The target was a CoA-binding domain-containing protein from Brettanomyces.

Target sequence: MSAIKQFFSDKTHYFVVGASTQPEKYGNKVLKWYIDHELPVTPVNPNAETKIYGLPVLESLAEALKRHFDKDHPKISVSFVTPPKVSLREIQMVADISALTEIQSLWFQPGSCDDDVINFCECFGFSKEKGNLIDGECILVEGEEGLMK

Starting antibody Fv, with the heavy chain (HC) and light chain (LC) each numbered sequentially: VH: EVQLQESGPSLVKPSQTLSLTCSVTGDLVKALQWSWIRKFPGNKLEYMGYIRYNGKKFYHPSLKSRISITRDTSKNQYYLQLNSVTTEDTATYYCARGLLDYWGQGTSVTVSS VL: DIVLTQSPATLSVTPGDSVSLSCRASQSVGQLLHWYQQKSHESPRLLIKYANTLQSGIPSRFSGSGSGTDFTLSINSVETEDFGMYFCQQSRANPWTFGGGTKLEIK

Backbone model:
């Protein structure tokens, strides 16, 4: 009431940081979940494959977000499926271009967040209490409920 | 490679308007955040303000009545206008990108009669 | 405004020495503290972002530490090209502010 419902809204574009071509990995499963639910999603992976499920893969979240700043300003929600140090690096790169506060919500899959990540995000107004930061929840389990009105 | 270059007059008389241009190559002014900073004699740096990709602006409170930051995305340039200058506005003026990771070379401006 | 106080104002060293420069904030800036180098007749160059993250292209002899109000820039084995001014800057609150600088000069 919910951070998960807040993560989803009309006219939101989604990003999966840590997307993978390997079906057994959570980065693949989370990306596929967005696709199966017909949600607009961009895969991000610093060790880029060229495409995953026909979607072009971008090397960083910051680079991916810059493309949206050249267009209308959709709401932006981001799923992280990366080790905490990688999650932090990606978030800092977005802060480098002054874009972090343009993100509606951050969702860290289990294992993708630690105190360093949380403390950095709090400097920019993201917290579990505000409902714009989610950790400890899995979109594969909780995501369907978030889509229900 | 991102490059920024300031241009404008090196001498301005008191009470006149200082107008500077920042020309950007290697990135787009319509994206990100673009700043003006100045360095006074004695090595004191002052953040003057910015213009963002969405047109939002910030001006330092001490300058708010005199400053204007604008852009022309078709020329990939952004501008500083500082009205009613005094000798205390004598400084080197810099343009810079985002988290100030790329700076122009700076342009020295003297305000003197 | 958040005031950043840098110390010492001047630091005289011989190439090969290791040094530490201090920046103290008047209120917490979390990790939103950045370090710049400015040599004579040049523009500032970003060295360290977010207190401890080395900017791409900066030599590894530079490092940063601290959080909240007390921050340190360290240079291991100063080289001749390192002499110049060093500034800290906070991005926690508008207006963004700079410290008064530390001059690193040859002894």
């Amino acid at each position: 009431m919910s951070a998960i419902k807040q993560f989803f809204s009309d006219k939101t574009h989604y990003f999966v940081v840590g997307a993978s071509t390997q079906p057994e990995k959570y980065g693949n499963k989370v990306l596929k979940w967005y696709i199966d639910h017909e949600l607009p999603v961009t895969p991000v992976n610093p060790n880029a494959e060229t495409k995953i499920y026909g979607l072009p893969v971008l090397e960083s979240l910051a680079e991916a977000l810059k493309r949206h700043f050249d267009k209308d300003h959709p709401k932006i929600s981001v799923s992280f499926v990366t080790p905490p140090k990688v999650s932090l690096r990606e978030i800092q790169m977005v802060a480098d271009i002054s874009a972090l506060t343009e993100i509606q919500s951050l969702w860290f899959q289990p294992g993708s967040c630690d105190d360093d990540v949380i403390n950095f995000c709090e400097c920019f107004g993201f917290s579990k209490e505000k409902g714009n930061l989610i950790d400890g929840e899995c979109i594969l389990v909780e995501g369907e409920e978030g889509l229900m009105k | 490679e991102v490059q920024l270059q300031e241009s404008g007059p090196s001498l301005v008389k008191p009470s006149q308007t200082l107008s500077l241009t920042c020309s950007v190559t290697g990135d787009l002014v319509k994206a990100l955040q673009w700043s003006w900073i100045r360095k006074f004699p004695g090595n004191k740096l002052e953040y003057m303000g910015y213009i963002r990709y969405n047109g939002k602006k910030f001006y330092h409170p001490s300058l708010k009545s005199r400053i204007s930051i604008t852009r022309d995305t078709s020329k990939n340039q952004y501008y500083l206008q500082l009205n009613s200058v005094t000798t205390e506005d004598t400084a080197t003026y810099y343009c810079a990108r985002g988290l100030l990771d790329y700076w122009g070379q700076g342009t020295s401006v003297t305000v003197s009669s | 405004d958040i005031v950043l106080t840098q110390s010492p104002a001047t630091l005289s060293v011989t190439p090969g020495d290791s040094v530490s420069l201090s920046c103290r904030a008047s209120q917490s800036v979390g990790q939103l503290l950045h370090w710049y180098q400015q040599k004579s007749h040049e523009s500032p160059r970003l060295l360290i972002k977010y207190a401890n993250t080395l900017q791409s292209g900066i030599p590894s002899r530079f490092s940063g530490s601290g959080s909240g109000t007390d921050f340190t820039l360290s240079i291991n084995s100063v080289e001749t090209e390192d002499f110049g001014m060093y500034f800290c800057q906070q991005s926690r609150a508008n207006p963004w502010t700079f410290g008064g600088g530390t001059k690193l000069e040859i002894k």

All structures and changes in binding described here were computed from predicted interfaces, and none was measured.

The first trial made the replacement HC A31D in CDR-H1, where the alanine had no steady contact with the target. The replacement was expected to strengthen the complex, and the variant became the parent, the design on which subsequent trials were built. The aspartate only grazed target K66 and F69, while the salt bridge of HC D27 and the packing of HC L32, both with target K66, disappeared. An acidic group near that lysine may have been favorable, but the contacts did not account for the gain.

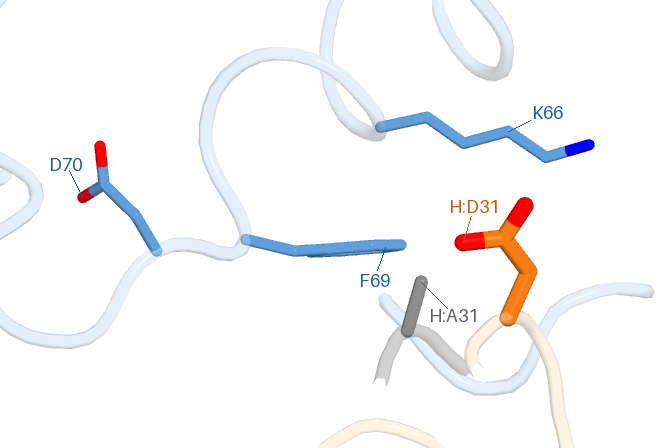
HC A31D near target K66, F69 and D70, with the old side chain in gray, the new one in orange and target residues in blue. These views use one predicted model apiece and draw its polar contacts as dashes; the discussion ignores those that don't recur across predictions.

The second trial combined HC L99Y, LC G30A and LC K49S. HC L99 in CDR-H3 had brushed target D96, LC G30 in CDR-L1 had brushed target C123, and the framework residue LC K49 had formed a salt bridge with target D96. When these replacements were modeled, the complex was greatly destabilized, and the parent was retained. No reliable binding arrangement emerged. Removing the aspartate's charge partner and adding an aromatic ring nearby were both plausible causes, which this trial could not separate.

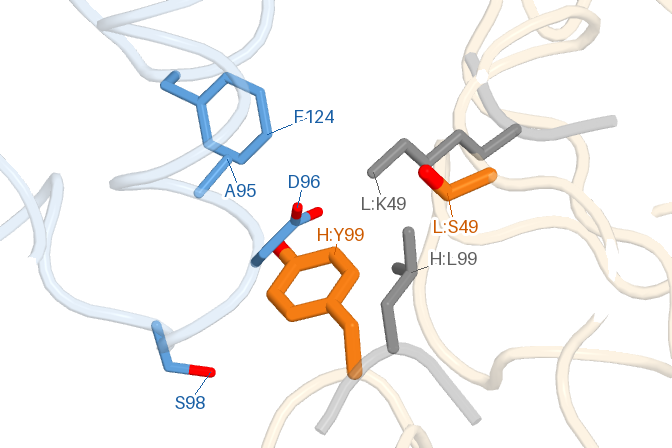
HC L99Y and LC K49S with target A95, D96, S98 and F124.

The third trial tested HC L99I, exchanging the leucine that lightly touched target D96 for its β-branched isomer. With isoleucine present, the predicted hold on the target stayed about the same, and the replacement was not adopted. I99 packed against target D96 and made a backbone-to-backbone hydrogen bond with it. A side chain of the same size evidently fitted, although the closer contact brought no clear advantage in this parent.

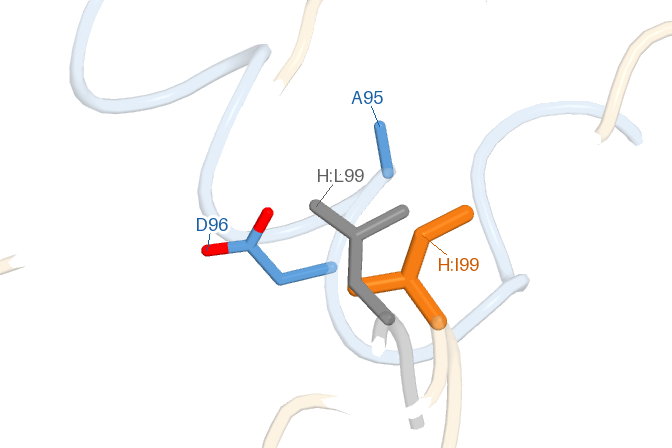
HC L99I beside target A95 and D96.

The fourth trial paired LC G30A with LC L32P in CDR-L1. The glycine had barely reached target C123, whereas the leucine had rested on target F120, C123 and F124, a hydrophobic patch on a helix. Once both were introduced, the antibody was predicted to be a far weaker binder, and they were discarded. The variant could not be placed on the target with confidence. Proline may have removed leucine's packing and distorted the loop, though a contribution from the alanine could not be excluded.

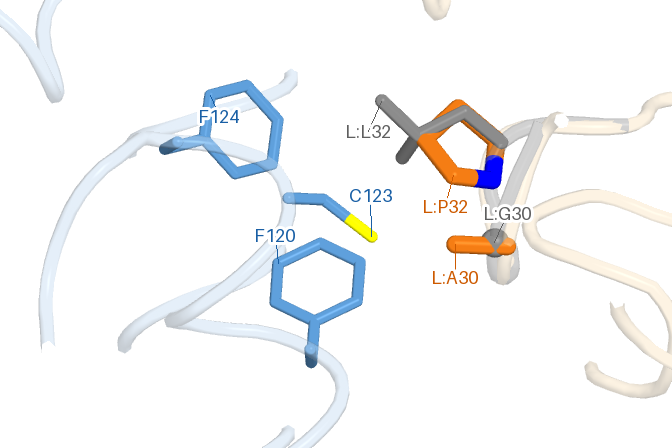
LC L32P and LC G30A with target F120, C123 and F124.

The fifth trial introduced HC L99Y alone, at the leucine bordering target D96. Following this replacement, the antibody was predicted to bind much more weakly, so the parent stood. No dependable complex was obtained. Since isoleucine had been tolerated, the site probably lacked room for a tyrosine ring. This replacement was sufficient to explain the second trial, leaving the effects of its companions there unknown.

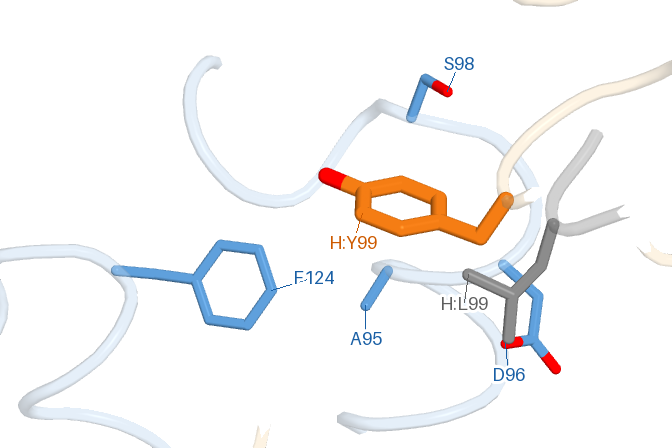
HC L99Y with target A95, D96, S98 and F124.

The sixth trial brought together HC G98R, LC K49Y and LC Y50R. HC G98 had skimmed target D96, and LC K49 had paired with its charge. LC Y50, in CDR-L2, had packed against target Q92 and F120 and hydrogen-bonded to D96, including its backbone. The combination was expected to weaken the complex severely and was rejected. Its position on the target became uncertain. Arginines might seem good partners for an aspartate, but their bulk, together with the loss of the existing lysine and tyrosine contacts, probably outweighed any attraction.

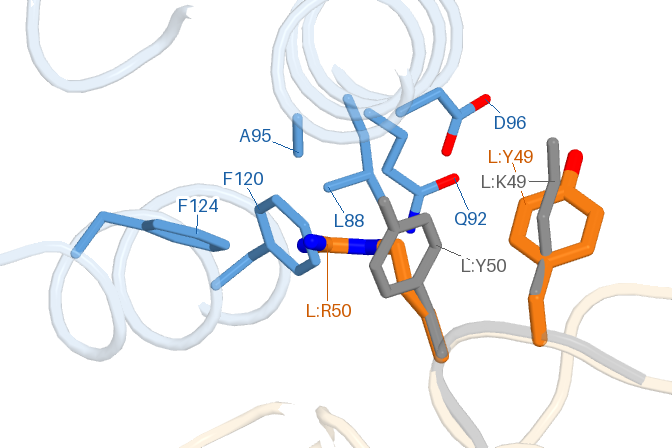
LC Y50R and LC K49Y with target L88, Q92, A95, D96, F120 and F124.

The seventh trial made HC R52S in CDR-H2, where the arginine had only marginal contact with S98, a loop residue of the target. When the serine was modeled, the complex was destabilized, and the arginine was kept. S52 made no lasting contact. HC Q33 also lost its packing on target S98, and LC Y50 its hydrogen bond to the backbone of target D96. The long, basic side chain may therefore have helped seat the antibody more than its own contacts suggested.

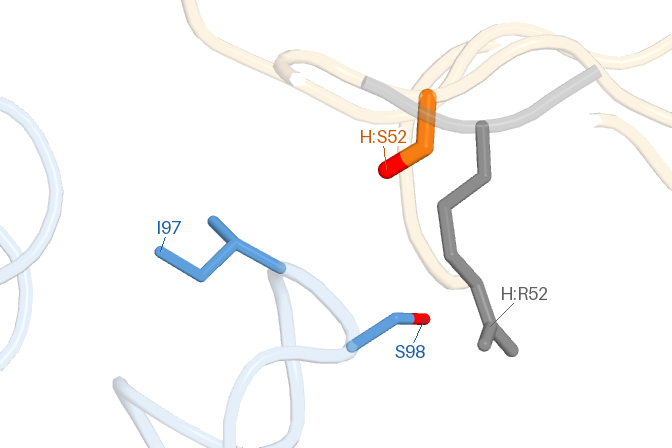
HC R52S near target I97 and S98.

The eighth trial examined HC N54F, at a CDR-H2 asparagine that scarcely touched target E102. With phenylalanine in place, the computed hold on the target was essentially unchanged, and the parent was retained. The ring lay against target F69, D70, K71 and H73. In addition, HC Y53 gained packing on target A99, and HC K56 formed a salt bridge with target E102. Covering a largely polar surface with a hydrophobic ring may have offset these gains.

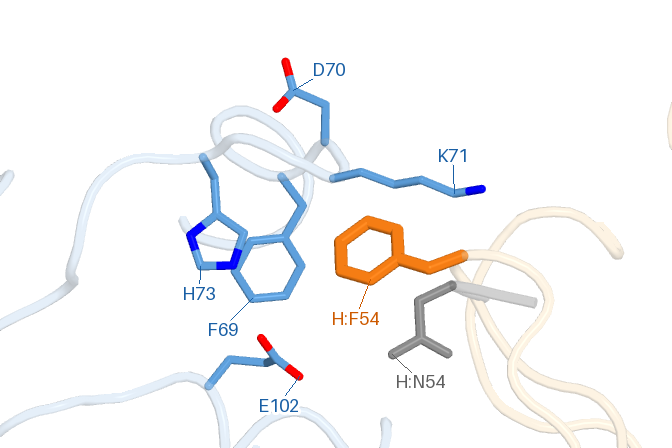
HC N54F with target F69, D70, K71, H73 and E102.

The ninth trial introduced LC L32W, replacing the leucine that sat on target F120, C123 and F124. With this replacement the antibody became a far weaker binder in the prediction, and the leucine was kept. No convincing arrangement of the complex was found. Although tryptophan suits hydrophobic surfaces in general, it was probably too large for the space that leucine filled.

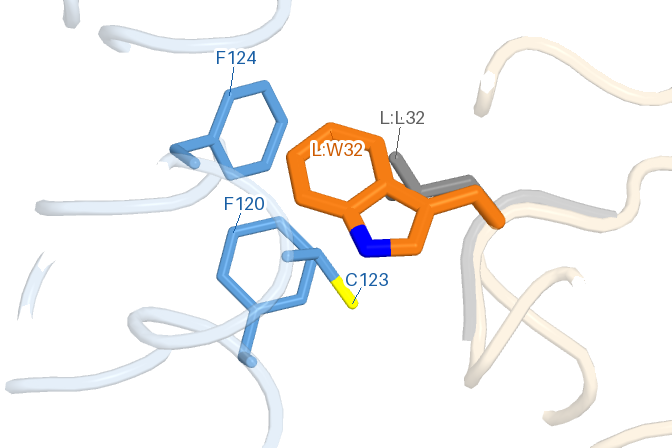
LC L32W with target F120, C123 and F124.

The tenth trial combined HC Y53I with LC G30M. The CDR-H2 tyrosine had packed on target F69 and E102 and hydrogen-bonded to the latter, while the glycine had just reached target C123. Following these replacements, the antibody was predicted to bind more strongly, and the variant became the parent. I53 kept the packing on F69 but gave up the contacts with E102, and M30 extended over target E122 and C123. HC R52 gained a hydrogen bond to target T101, and LC Q31 settled against target C123. Fuller coverage of the helix around C123 was a plausible benefit, but neither replacement was tested alone.

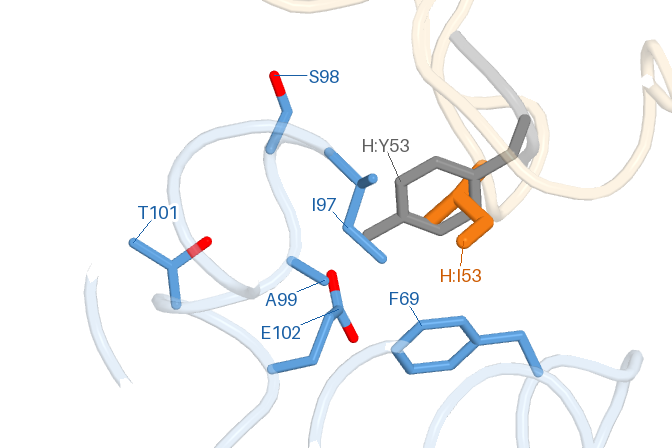
HC Y53I with target F69, I97, S98, A99, T101 and E102.

The eleventh trial returned to HC L99I, in a parent whose leucine now made a backbone-to-backbone hydrogen bond with target D96. Here the replacement was expected to strengthen the complex, and it was carried forward. Isoleucine preserved that bond and added packing against the aspartate, although HC D101 came close to the like charge of target D96. Because the same replacement had been neutral earlier, its value appeared to depend on the surrounding interface, perhaps on how CDR-H3 was already seated.

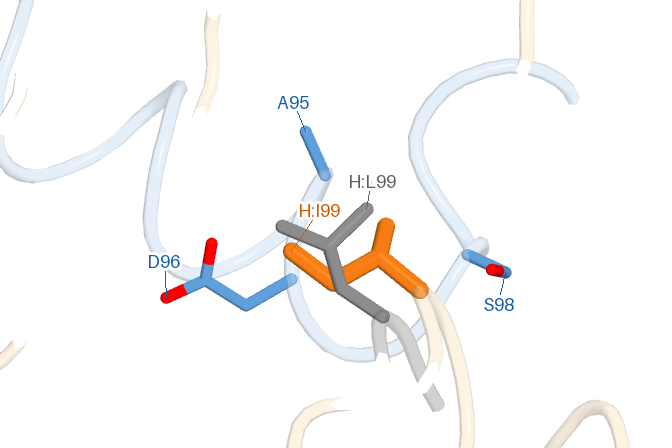
HC L99I with target A95, D96 and S98.

The twelfth trial tested HC R52K. In this parent, the arginine hydrogen-bonded to the backbone of target S98 and formed a salt bridge with target E102. When lysine was modeled, the complex was largely unaffected, and the parent stayed as it was. K52 made only glancing contact with target S98, T101 and E102. Taken with the serine result, this suggested that length and positive charge mattered more than arginine's particular bonds.

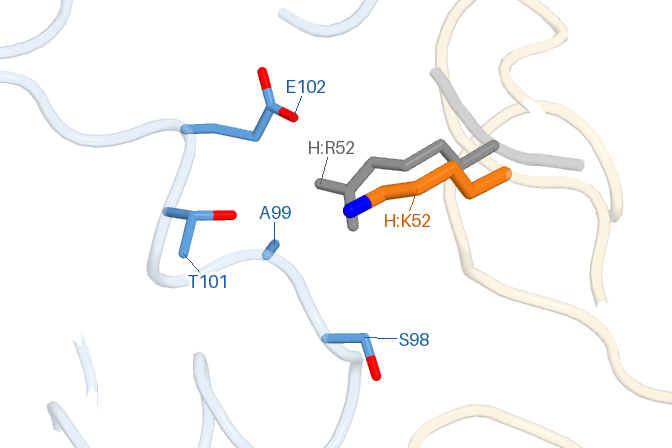
HC R52K with target S98, A99, T101 and E102.

The thirteenth trial made LC Y50A, removing a ring that packed on target Q92, A95 and F120 from a residue that also hydrogen-bonded to target D96. With alanine present, the predicted hold loosened drastically, and the tyrosine was retained. The model no longer settled on a binding arrangement. As a single replacement, this pointed to Y50 as an anchor, probably because it bridged the target helices carrying D96 and F120 while supplying a polar partner for the aspartate.

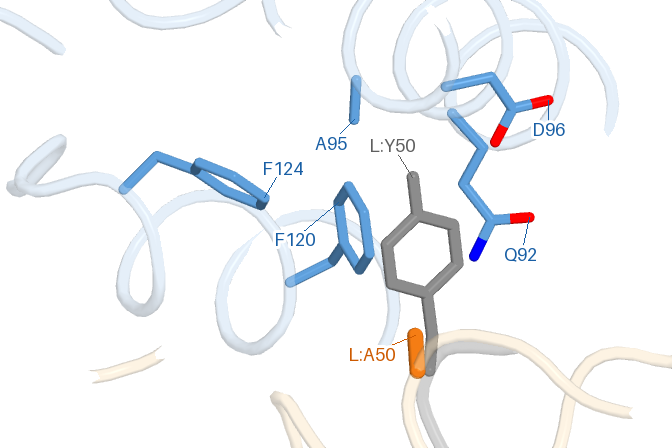
LC Y50A with target Q92, A95, D96, F120 and F124.

The fourteenth trial combined HC G98S, LC Y50T and LC R92Y. The glycine's backbone had hydrogen-bonded to target S98, the tyrosine had engaged target Q92, A95, D96 and F120, and the CDR-L3 arginine had grazed target C123. Once these were introduced, the antibody was computed to be a much weaker binder, and none was kept. The complex could not be modeled reliably. Threonine offers a hydroxyl without tyrosine's reach or flat surface, making it the likeliest cause given the alanine result, although the other replacements may have contributed.

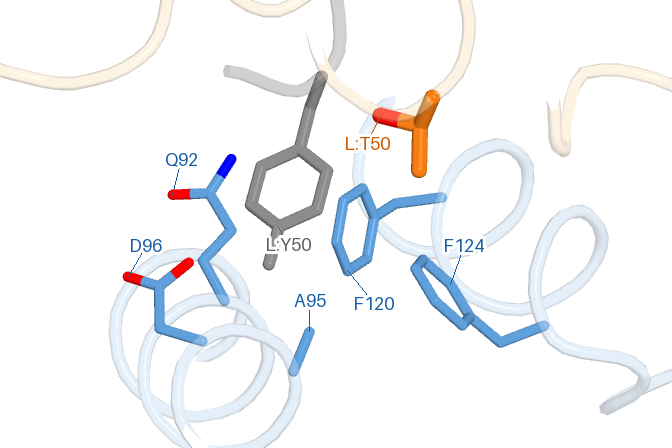
LC Y50T with target Q92, A95, D96, F120 and F124.

The fifteenth trial introduced HC L32N, HC I53F and LC R92K. The CDR-H1 leucine had packed on target K66 and I97, the isoleucine by now on target F69 and E102, and the arginine had lightly touched target C123. Following these replacements, predicted binding was stronger, and the variant became the parent. N32 retained the contact with I97, F53 added target A99 to its predecessor's contacts, and K92 remained peripheral. HC Q33 gained a hydrogen bond to target S98. HC R97 no longer lay near the like charge of target K66, although the HC D27 salt bridge to K66, which had re-formed, was lost, as was HC D31 packing on target F69. Broader aromatic packing and reduced repulsion may both have helped, but no single replacement could be credited.

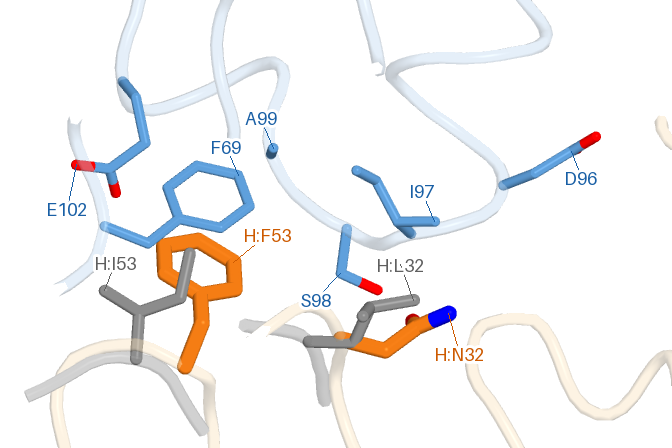
HC I53F and HC L32N with target F69, D96, I97, S98, A99 and E102.

The sixteenth trial combined HC F53N, LC L32R and LC Y50F. The phenylalanine had covered target F69, A99 and E102, the leucine target C123 and F124, and the tyrosine target Q92, A95 and F120, with hydrogen bonding to D96. Together the replacements were expected to weaken the complex greatly, and the parent was retained. No trustworthy placement resulted. The variant put polar or charged groups where hydrophobic ones had packed and removed the tyrosine hydroxyl, so any of these changes could have been responsible.

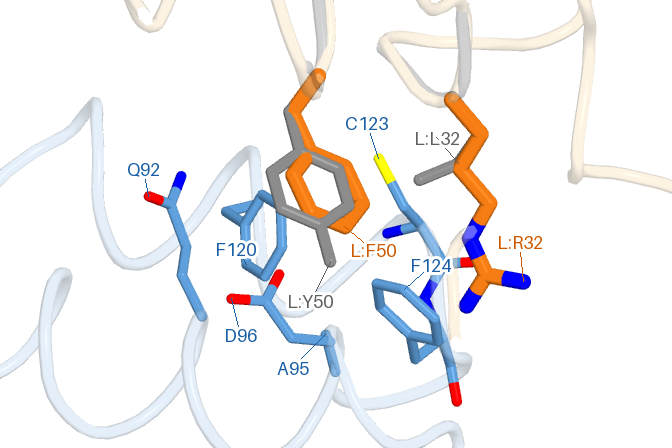
LC Y50F and LC L32R with target Q92, A95, D96, F120, C123 and F124.

The best design overall came from the fifteenth trial and carried HC A31D, L32N, Y53F and L99I with LC G30M and R92K. It was predicted to bind far better than the starting antibody, through a confidently modeled interface.

Final sequence: VH: EVQLQESGPSLVKPSQTLSLTCSVTGDLVKDNQWSWIRKFPGNKLEYMGYIRFNGKKFYHPSLKSRISITRDTSKNQYYLQLNSVTTEDTATYYCARGILDYWGQGTSVTVSS VL: DIVLTQSPATLSVTPGDSVSLSCRASQSVMQLLHWYQQKSHESPRLLIKYANTLQSGIPSRFSGSGSGTDFTLSINSVETEDFGMYFCQQSKANPWTFGGGTKLEIK

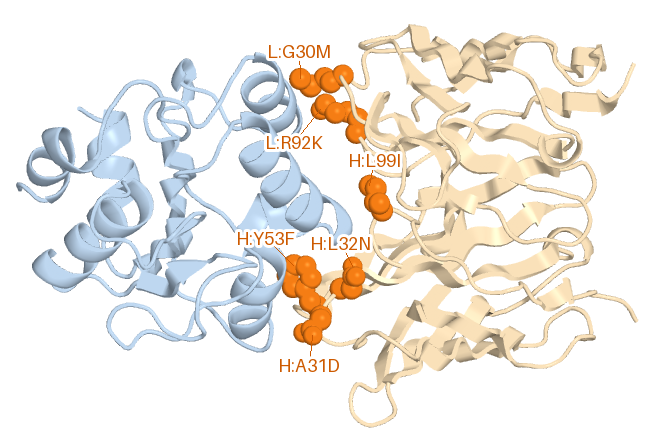
The final complex, with the target in pale blue, the antibody in pale orange and side chains that differ from the start as orange spheres.

The predictions favored an interface centered on target D96, with tyrosine at LC 50 for packing and hydrogen bonding and a compact aliphatic residue, preferably isoleucine, at HC 99. LC K49 supplied a salt bridge there, though it was never varied alone. On one side, the target surface from F120 to F124 was best served by leucine at LC 32, accompanied by LC M30 and Q31. On the other, target S98 and E102 suited a long, basic residue at HC 52, with HC Q33 hydrogen-bonding to S98. The preferred designs also placed a hydrophobic side chain at HC 53 against target F69 and an aspartate at HC 31 near target K66. The predictions disfavored shortening LC Y50 or HC R52 and putting large aromatic rings at HC 99 or LC 32, and they gave no reward for extra peripheral packing at HC 54.